Designing an antibody Fv against a Vibrio DUF1488 domain-containing protein

Target sequence: MNQNILFTDQKHWDDSRQCVVFFAQQSGQLIACSASLSLLSQLDHQTLSSEKQALEAFQRVQFDLEELAEQAIEDEAFSPSGEIDLG

Starting heavy (HC) and light (LC) variable domains, each numbered sequentially: VH: EVQLVESGPALVKPTQTLTLTCSFSGFSLKTRRSVDSWIRQPPGKALEWLALIQTHRGKDYITYSSSLKTRLTISKDTSKSQVVLTMTNMDPVDTATYYCARLEGRFPSLYGDMKLWGRGTLVTVSS VL: QPVLTQPPSASGTPGQRVTISCSGSSSDLEYYIISWYQQVPGTAPKLLIYGNNNRPSGVPDRFSGSKSATSASLAISGLQSEDEADYYCAAWGYGRNAYVVFGGGTKLTVL

A model of the two together, with the target as the first chain:
């Protein structure tokens, strides 16, 4: 029986880590998922350098990121802090 | 392996509504994402995209060709393994071979990878 | 949705390299993923290039794709008589509101 993994509408830019953070929910728990500027650039086929560009790219590649995050959660590939770091 | 077969009328009169069905056989390996598209090609002319329905995590997202969107409706019935296109107010200029196509794959190459095509069905619109 | 322009025809002799261009107006291609399709008359299109420059299994490596901000190209090296066909580029807008635009097609003649 697979557990339902849902994605929320929450997202934000983390300037210190240069990544977009978005959230999955599983069994009532929020799971922070992060996508680096480098990963966003790869998926979007663009060179990205700003928060605005990163958030716009996120919207374009959001479905891809959700598939990656779901796979990582199913594989239990959590960081030591309990987050999903997609790279 | 998934196979696609288009079905519907070969002949339609002007003003009638065209309904085409794309039937899938076989099950892909478990995927959380699929994209199904309709494309047409008038005899001797270019391919023209009509509509797309993509499923992501159980929810469907639909887009239409901007020039034809008021005439098109696409729907998907996963229990029947079918995708249906409806086009209203047919005209002789709509005479074309109609294809359905599916993207198979995950990411990031999912878009632009219409690997699976039906063989097409010719629809003639004649008074 | 962008407009894609291809030359209506192209030609080459066996063994030559031929390129087929696909142009968007202004910078329309920057945020699009390009694919290329080969169509032998009377048959359904066949995928040649996806993700701008990737070949699916079974497509010879003499077919290659490239993309810039405003254009894409299909190159066929070592031209063979069976390459005579129509070639279409397609631009994919991806994301929640995905869509496809096809170019007008290029008829390739092998002399």
């Amino acid at each position: 029986m697979n557990q339902n993994i849902l994605f929320t509408d929450q997202k934000h830019w983390d300037d210190s880590r240069q990544c977009v953070v978005f959230f999955a929910q599983q069994s009532g728990q929020l799971i922070a998922c992060s996508a680096s500027l480098s990963l966003l650039s790869q998926l979007d086929h663009q060179t990205l350098s700003s928060e605005k560009q990163a958030l716009e790219a996120f919207q374009r590649v959001q479905f891809d990121l959700e598939e990656l995050a779901e796979q990582a959660i199913e594989d239990e590939a959590f960081s030591p802090s309990g987050e999903i770091d997609l790279g | 392996e998934v196979q696609l077969v288009e079905s519907g009328p070969a002949l339609v009169k002007p003003t009638q509504t065209l309904t085409l069905t794309c039937s899938f056989s076989g099950f892909s390996l478990k995927t959380r994402r699929s994209v199904d598209s309709w494309i047409r090609q008038p005899p001797g002319k270019a391919l023209e995209w009509l509509a797309l329905i993509q499923t992501h995590r159980g929810k469907d997202y639909i887009t239409y060709s901007s020039s034809l969107k008021t005439r098109l409706t696409i729907s998907k019935d996963t229990s029947k393994s079918q995708v249906v296109l409806t086009m209203t107010n047919m005209d002789p200029v709509d005479t074309a071979t109609y294809y359905c196509a599916r993207l198979e794959g995950r990411f990031p190459s999912l878009y632009g990878d219409m690997k699976l095509w039906g063989r097409g069905t010719l629809v003639t619109v004649s008074s | 949705q962008p407009v894609l322009t291809q030359p209506p025809s192209a030609s080459g002799t066996p063994g030559q390299r031929v390129t087929i261009s696909c142009s968007g107006s202004s910078s329309d291609l920057e945020y699009y993923i390009i694919s290329w399709y080969q169509q032998v008359p009377g048959t359904a299109p066949k995928l040649l290039i996806y993700g701008n420059n990737n070949r699916p299994s079974g497509v010879p490596d003499r077919f290659s794709g490239s993309k810039s901000a405003t254009s894409a190209s299909l190159a066929i090296s070592g031209l063979q008589s069976e390459d005579e066909a129509d070639y279409y580029c397609a631009a994919w807008g991806y994301g929640r509101n995905a869509y496809v635009v096809f170019g007008g097609g290029t008829k390739l003649t092998v002399l």

All structures and effects on binding here are computed estimates, and none has been tested by experiment.

Step 1. The swaps are HC Tyr61→Met + HC Phe107→Tyr. Tyr61 rests against target Phe63, and Phe107 against target Asp64, Glu67 and Leu68. For this variant, the interface is predicted to bind far worse than in the starting design. No reliable pose emerges. Losing a ring at 61 or adding a hydroxyl at 107 could be responsible, but the pair cannot be separated.

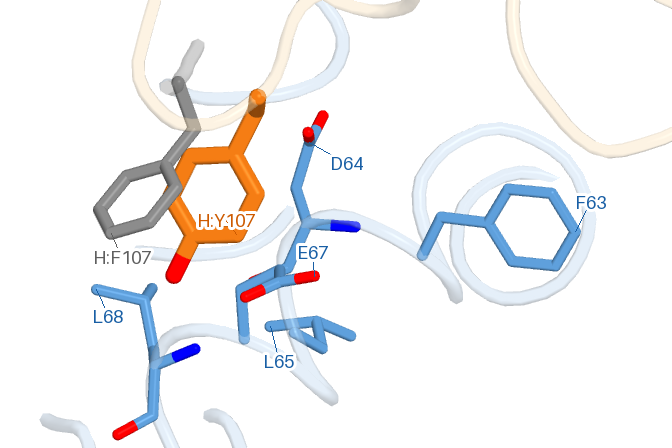
HC Phe107→Tyr, overlaid on the earlier pose near target Asp64, Glu67 and Leu68, with the old side chain gray, the new one orange and the target blue. Each close-up shows one of several predicted models, with close polar atoms joined by dashes; only those that persist from model to model count as bonds in the text.

Step 2. The swap is LC Gly93→Leu, at a CDR-L3 position with no steady target contact. Introducing it is expected to raise binding, and it is carried forward. Leucine makes no steady contact either. HC Arg32 gains packing on target Gln71, while LC Tyr31 loses packing on target Gln46 and LC Tyr94 loses its hydrogen bonds to target Asp44. These shifts do not explain the gain, though replacing glycine may stiffen the loop.

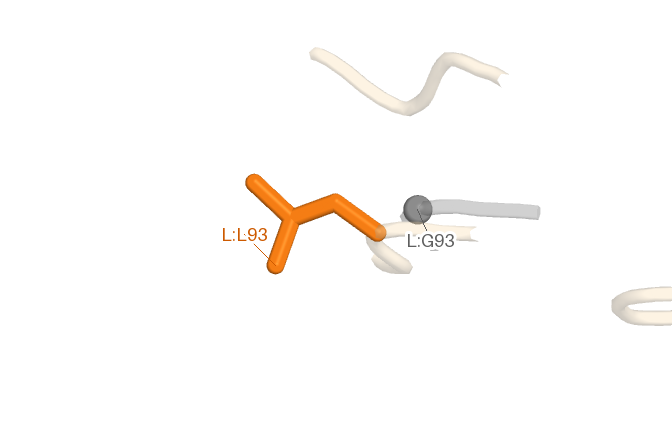
LC Gly93→Leu, with no target residue close enough to draw.

Step 3. HC Tyr61→Asn replaces the CDR-H2 ring that lies against target Phe63. In the model, this appears to impair binding severely, and the swap is dropped. Asparagine still reaches Phe63, and HC Arg106 gains a salt bridge to target Glu67, but HC Arg32 leaves target Gln71. A small polar amide is probably a poor substitute for a broad aromatic face against phenylalanine.

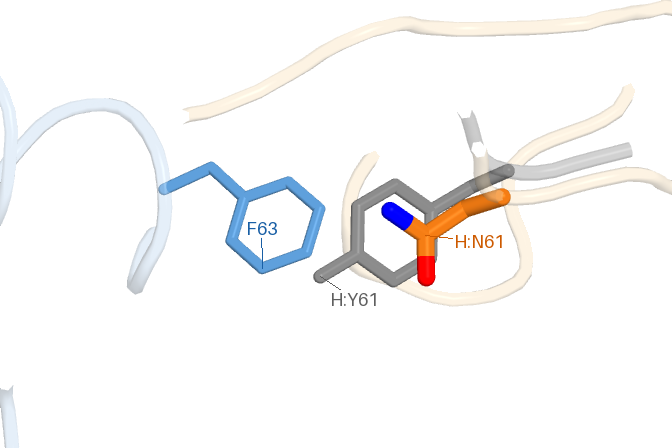
HC Tyr61→Asn beside target Phe63.

Step 4. LC Tyr94→Gly removes a CDR-L3 side chain that leans on target Arg60. The resulting sequence is predicted to bind more tightly and becomes the best design so far. Glycine only grazes Arg60, and no new contact accounts for the improvement. The loop may simply settle better without the bulky ring.

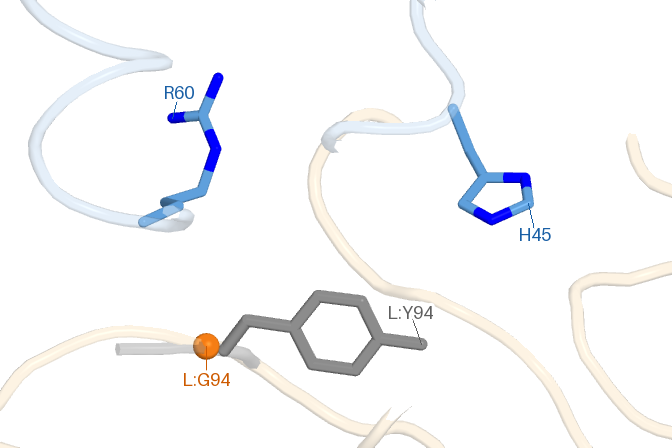
LC Tyr94→Gly near target His45 and Arg60.

Step 5. The swap is HC Arg33→Thr in CDR-H1. The arginine lies along target Phe63 and Glu67 and forms a salt bridge with target Asp64. The binder is now expected to bind less readily, so arginine stays. Threonine just brushes Glu67, and HC Arg32 loses a hydrogen bond to target Gln71. HC Arg106 picks up Glu67 and HC Phe107 picks up Asp64, but this apparently cannot replace the reach and positive charge of Arg33.

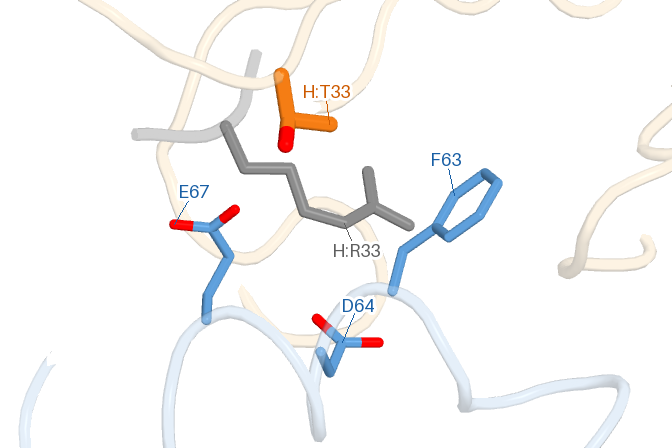
HC Arg33→Thr near target Phe63, Asp64 and Glu67.

Step 6. The swaps are HC Thr31→Pro + LC Tyr31→Gly. The threonine has no steady target contact, and the tyrosine packs against target Arg60. Together they make the binder bind better in the prediction, and both are kept. Proline stays clear of the target, and glycine skims target Gln46 and Arg60. LC Glu30 loses its backbone hydrogen bond to Gln46 and sits near the like-charged target Glu56. The contacts offer no explanation, and neither swap can be credited alone.

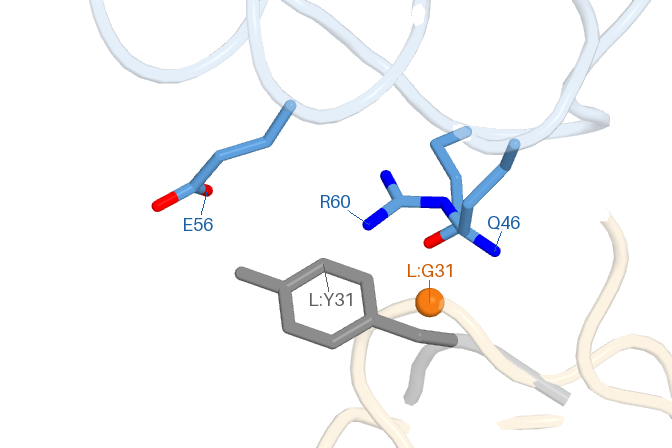
LC Tyr31→Gly near target Gln46, Glu56 and Arg60.

Step 7. HC Pro108→Ile changes a CDR-H3 residue that lightly touches target Leu43. For this variant, modeled binding is about the same as for the best design so far, which keeps proline. Unlike proline, isoleucine has a backbone NH, and its backbone now hydrogen-bonds to target Asp64. HC Phe107 also gains packing on target Glu67. The added contacts may be offset by lost loop rigidity.

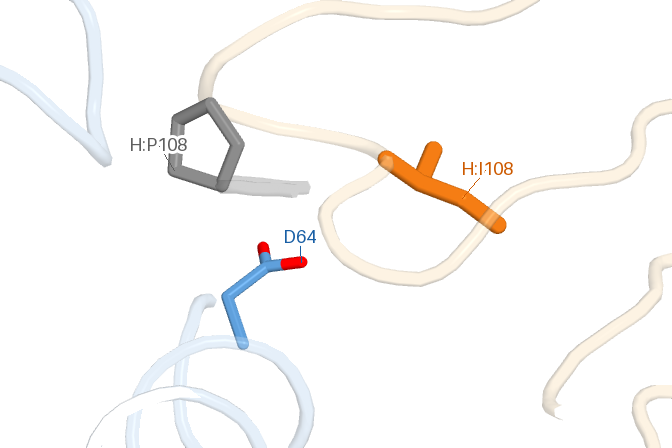
HC Pro108→Ile beside target Asp64, with the old binder overlaid on the new pose.

Step 8. The swaps are HC His56→Tyr + LC Gly51→Lys. His56 packs against target Phe63 and Glu67 and hydrogen-bonds to target Glu66 and Glu67, while Gly51 grazes target His45. Introducing the pair is predicted to lower binding sharply, and it is discarded. The model finds no trustworthy pose. Both replacements are larger, so crowding at either site is plausible.

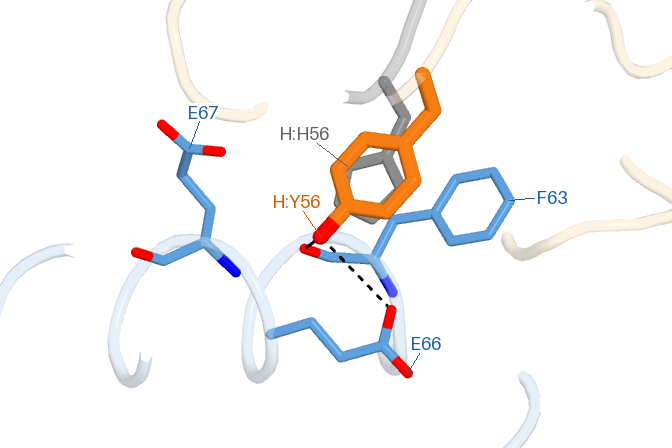
HC His56→Tyr near target Phe63, Glu66 and Glu67.

Step 9. HC His56→Asn changes only the histidine that links target Phe63, Glu66 and Glu67. As modeled, it appears to impair binding and is not kept. Asparagine holds on to Phe63 and Glu66 but loses Glu67. HC Arg57 gains bonds to Glu66 and gives up the backbone of target Ile5, and LC Asn52 loses its bond to target His45. Histidine seems to have the right size and polarity to engage both glutamates at once.

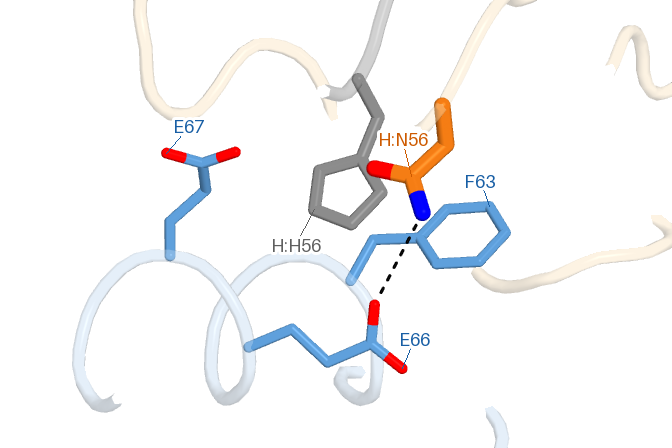
HC His56→Asn near target Phe63, Glu66 and Glu67.

Step 10. The swaps are HC Tyr111→Leu + LC Gly95→Asp. Tyr111 rests on target His45, and Gly95 makes a backbone-to-backbone hydrogen bond with target Arg60. The sequence containing both is expected to bind far more loosely and is set aside. Leucine only brushes target Leu43 and Asp64, and aspartate lies against target Gln59. Both original contacts are gone, and either loss could matter, as could adding negative charge beside an acidic surface.

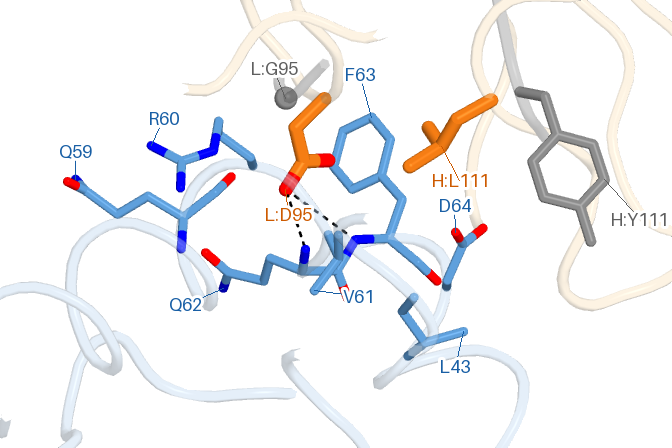
LC Gly95→Asp + HC Tyr111→Leu near target Leu43, Gln59, Arg60 and Asp64.

Step 11. The swaps are LC Gly31→Ser + LC Asn97→Asp. Gly31 skims target Gln46 and Arg60, and Asn97 has no steady target contact. The binder is predicted to bind much as before, and neither swap is adopted. Serine packs against Arg60 and hydrogen-bonds to it, while aspartate stays out of contact. LC Glu30 regains Gln46 and moves away from target Glu56. These favorable-looking changes may be worth little, or the added negative charge may cancel them.

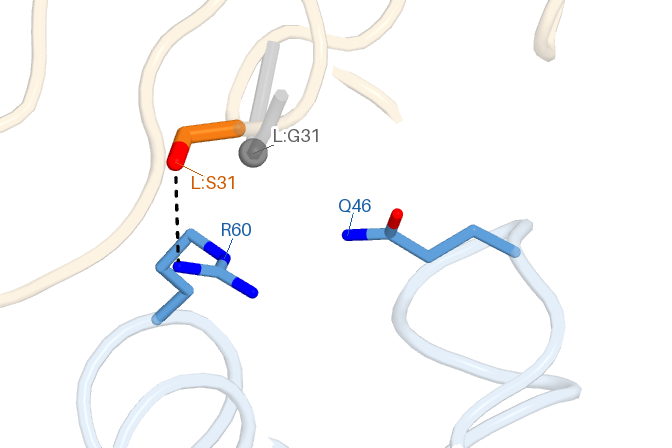
LC Gly31→Ser near target Gln46 and Arg60.

Step 12. The swaps are LC Ile33→Thr + LC Arg96→Ser, at residues that touch target His45 and Phe63, respectively. They leave computed binding about unchanged and are not carried forward. Both smaller residues keep the same partners, and LC Lys67 gains a hydrogen bond to target Gln46. Neither position seems to depend strongly on its original side chain.

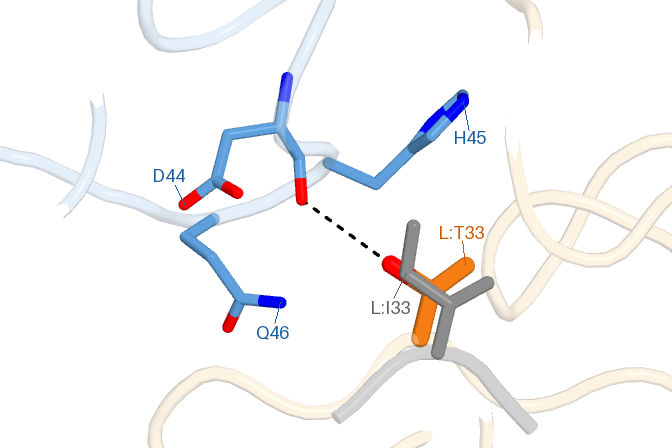
LC Ile33→Thr near target Asp44, His45 and Gln46.

Step 13. LC Asn52→Gln lengthens a CDR-L2 side chain that hydrogen-bonds to the backbone of target His45. For this variant, predicted binding is about the same, so asparagine stays. Glutamine keeps the bond and adds packing on His45, and LC Lys67 again reaches target Gln46. An amide of either length appears to serve.

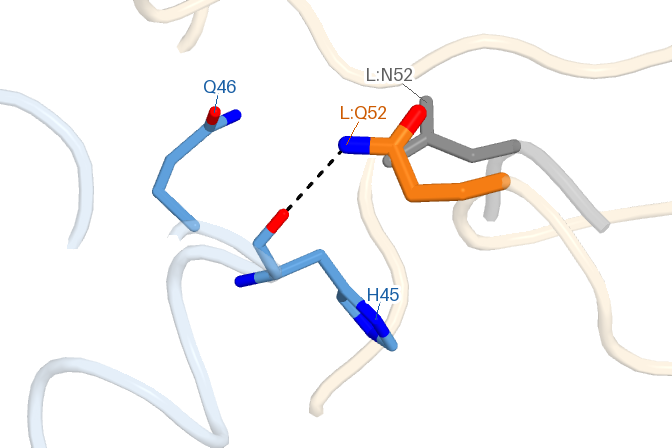
LC Asn52→Gln near target His45 and Gln46.

Step 14. The swaps are HC Arg57→His + LC Tyr32→Glu. Arg57 hydrogen-bonds to the backbone of target Ile5, lies against target Phe7 and forms a salt bridge with target Glu70. The backbone of Tyr32 bonds to target Gln46. Introducing both is expected to lower binding greatly, and they are dropped. Histidine keeps only the Ile5 bond, and glutamate has no steady contact, though LC Glu30 regains Gln46. The lost salt bridge is a likely contributor, but either swap could be costly.

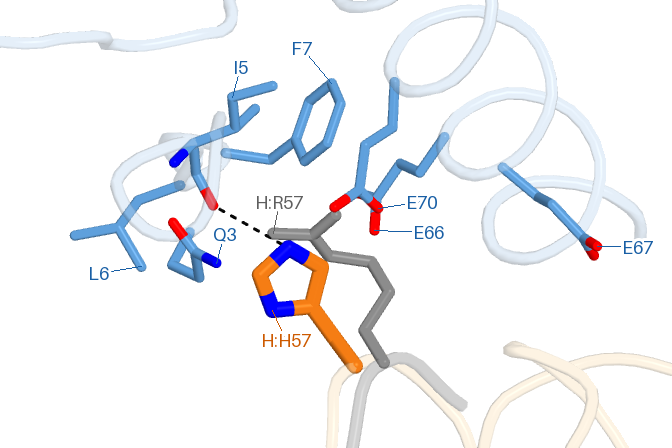
HC Arg57→His near target Ile5, Phe7 and Glu70.

Step 15. HC Arg57→Tyr changes only the arginine that spans target Ile5, Phe7 and Glu70. The model indicates impaired binding, and arginine is retained. Tyrosine packs against Phe7 and Glu70 and hydrogen-bonds to Glu70, but the salt bridge and the Ile5 bond disappear. HC His56 also loses target Glu67, while LC Arg96 gains a salt bridge to target Asp9. As with histidine, the result suggests that this site prefers a long, positively charged side chain.

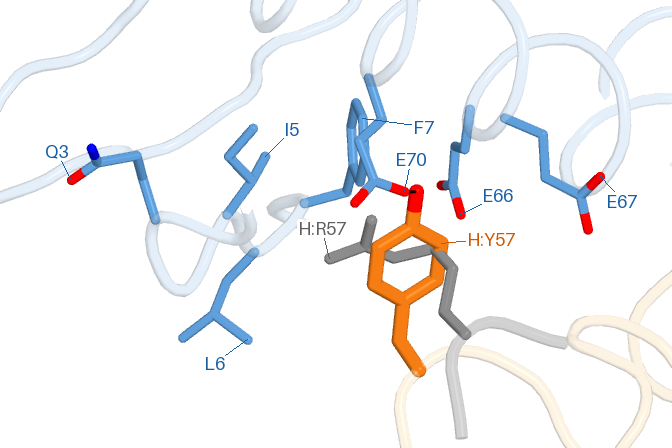
HC Arg57→Tyr near target Ile5, Phe7 and Glu70.

Step 16. The swaps are HC Tyr61→Arg + LC Ile33→Phe, at residues lying against target Phe63 and His45, respectively. The sequence containing them is predicted to bind far more loosely and is discarded. No dependable pose is found. The result fits a need for the ring at HC 61, although the larger phenylalanine could also crowd His45.

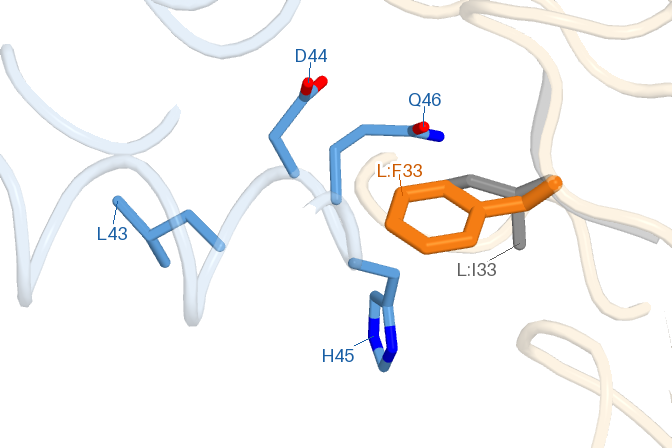
LC Ile33→Phe, overlaid on the earlier pose near target Asp44, His45 and Gln46.

The best design overall comes from step 6 and carries HC Thr31→Pro + LC Tyr31→Gly + LC Gly93→Leu + LC Tyr94→Gly. It is predicted to bind far better than the starting design, with moderate confidence in the modeled interface.

Final sequences: VH: EVQLVESGPALVKPTQTLTLTCSFSGFSLKPRRSVDSWIRQPPGKALEWLALIQTHRGKDYITYSSSLKTRLTISKDTSKSQVVLTMTNMDPVDTATYYCARLEGRFPSLYGDMKLWGRGTLVTVSS VL: QPVLTQPPSASGTPGQRVTISCSGSSSDLEGYIISWYQQVPGTAPKLLIYGNNNRPSGVPDRFSGSKSATSASLAISGLQSEDEADYYCAAWLGGRNAYVVFGGGTKLTVL

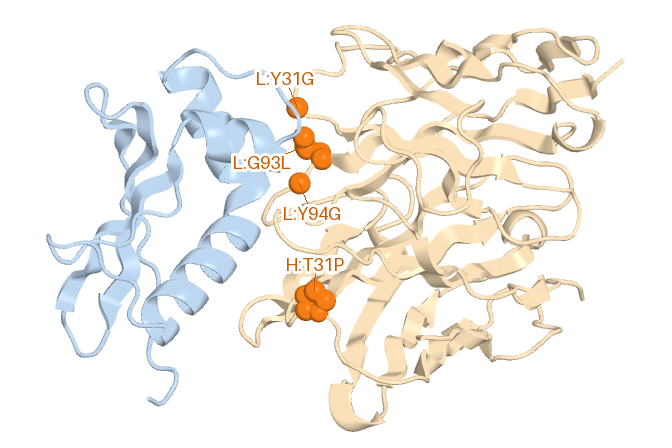
The final complex, with the target pale blue, the binder pale orange and the side chains that differ from the start as orange spheres.

The predictions favor a binder whose heavy chain covers target Phe63 and the acidic helix surface around it. Single swaps support an aromatic ring at HC 61 against Phe63, histidine at HC 56 between target Glu66 and Glu67, and arginines at HC 33 and HC 57 for target Asp64 and Glu70. HC Arg32 adds salt bridges to target Glu70 and Glu74, though it is never varied. HC Phe107, HC Tyr111, LC Tyr32 and LC Gly95 also make contacts, but the case for keeping them rests on paired swaps.

On the light chain, the predictions favor leucine at 93, glycine at 94 and, less certainly, a small residue at 31 beside target Arg60. LC 33 and LC 96 tolerate smaller polar residues, and LC 52 accepts either amide. The changes to avoid are removing the heavy-chain positive charges that meet the acidic helix and replacing HC Tyr61 or HC His56. Extra contacts alone do not reliably improve predicted binding.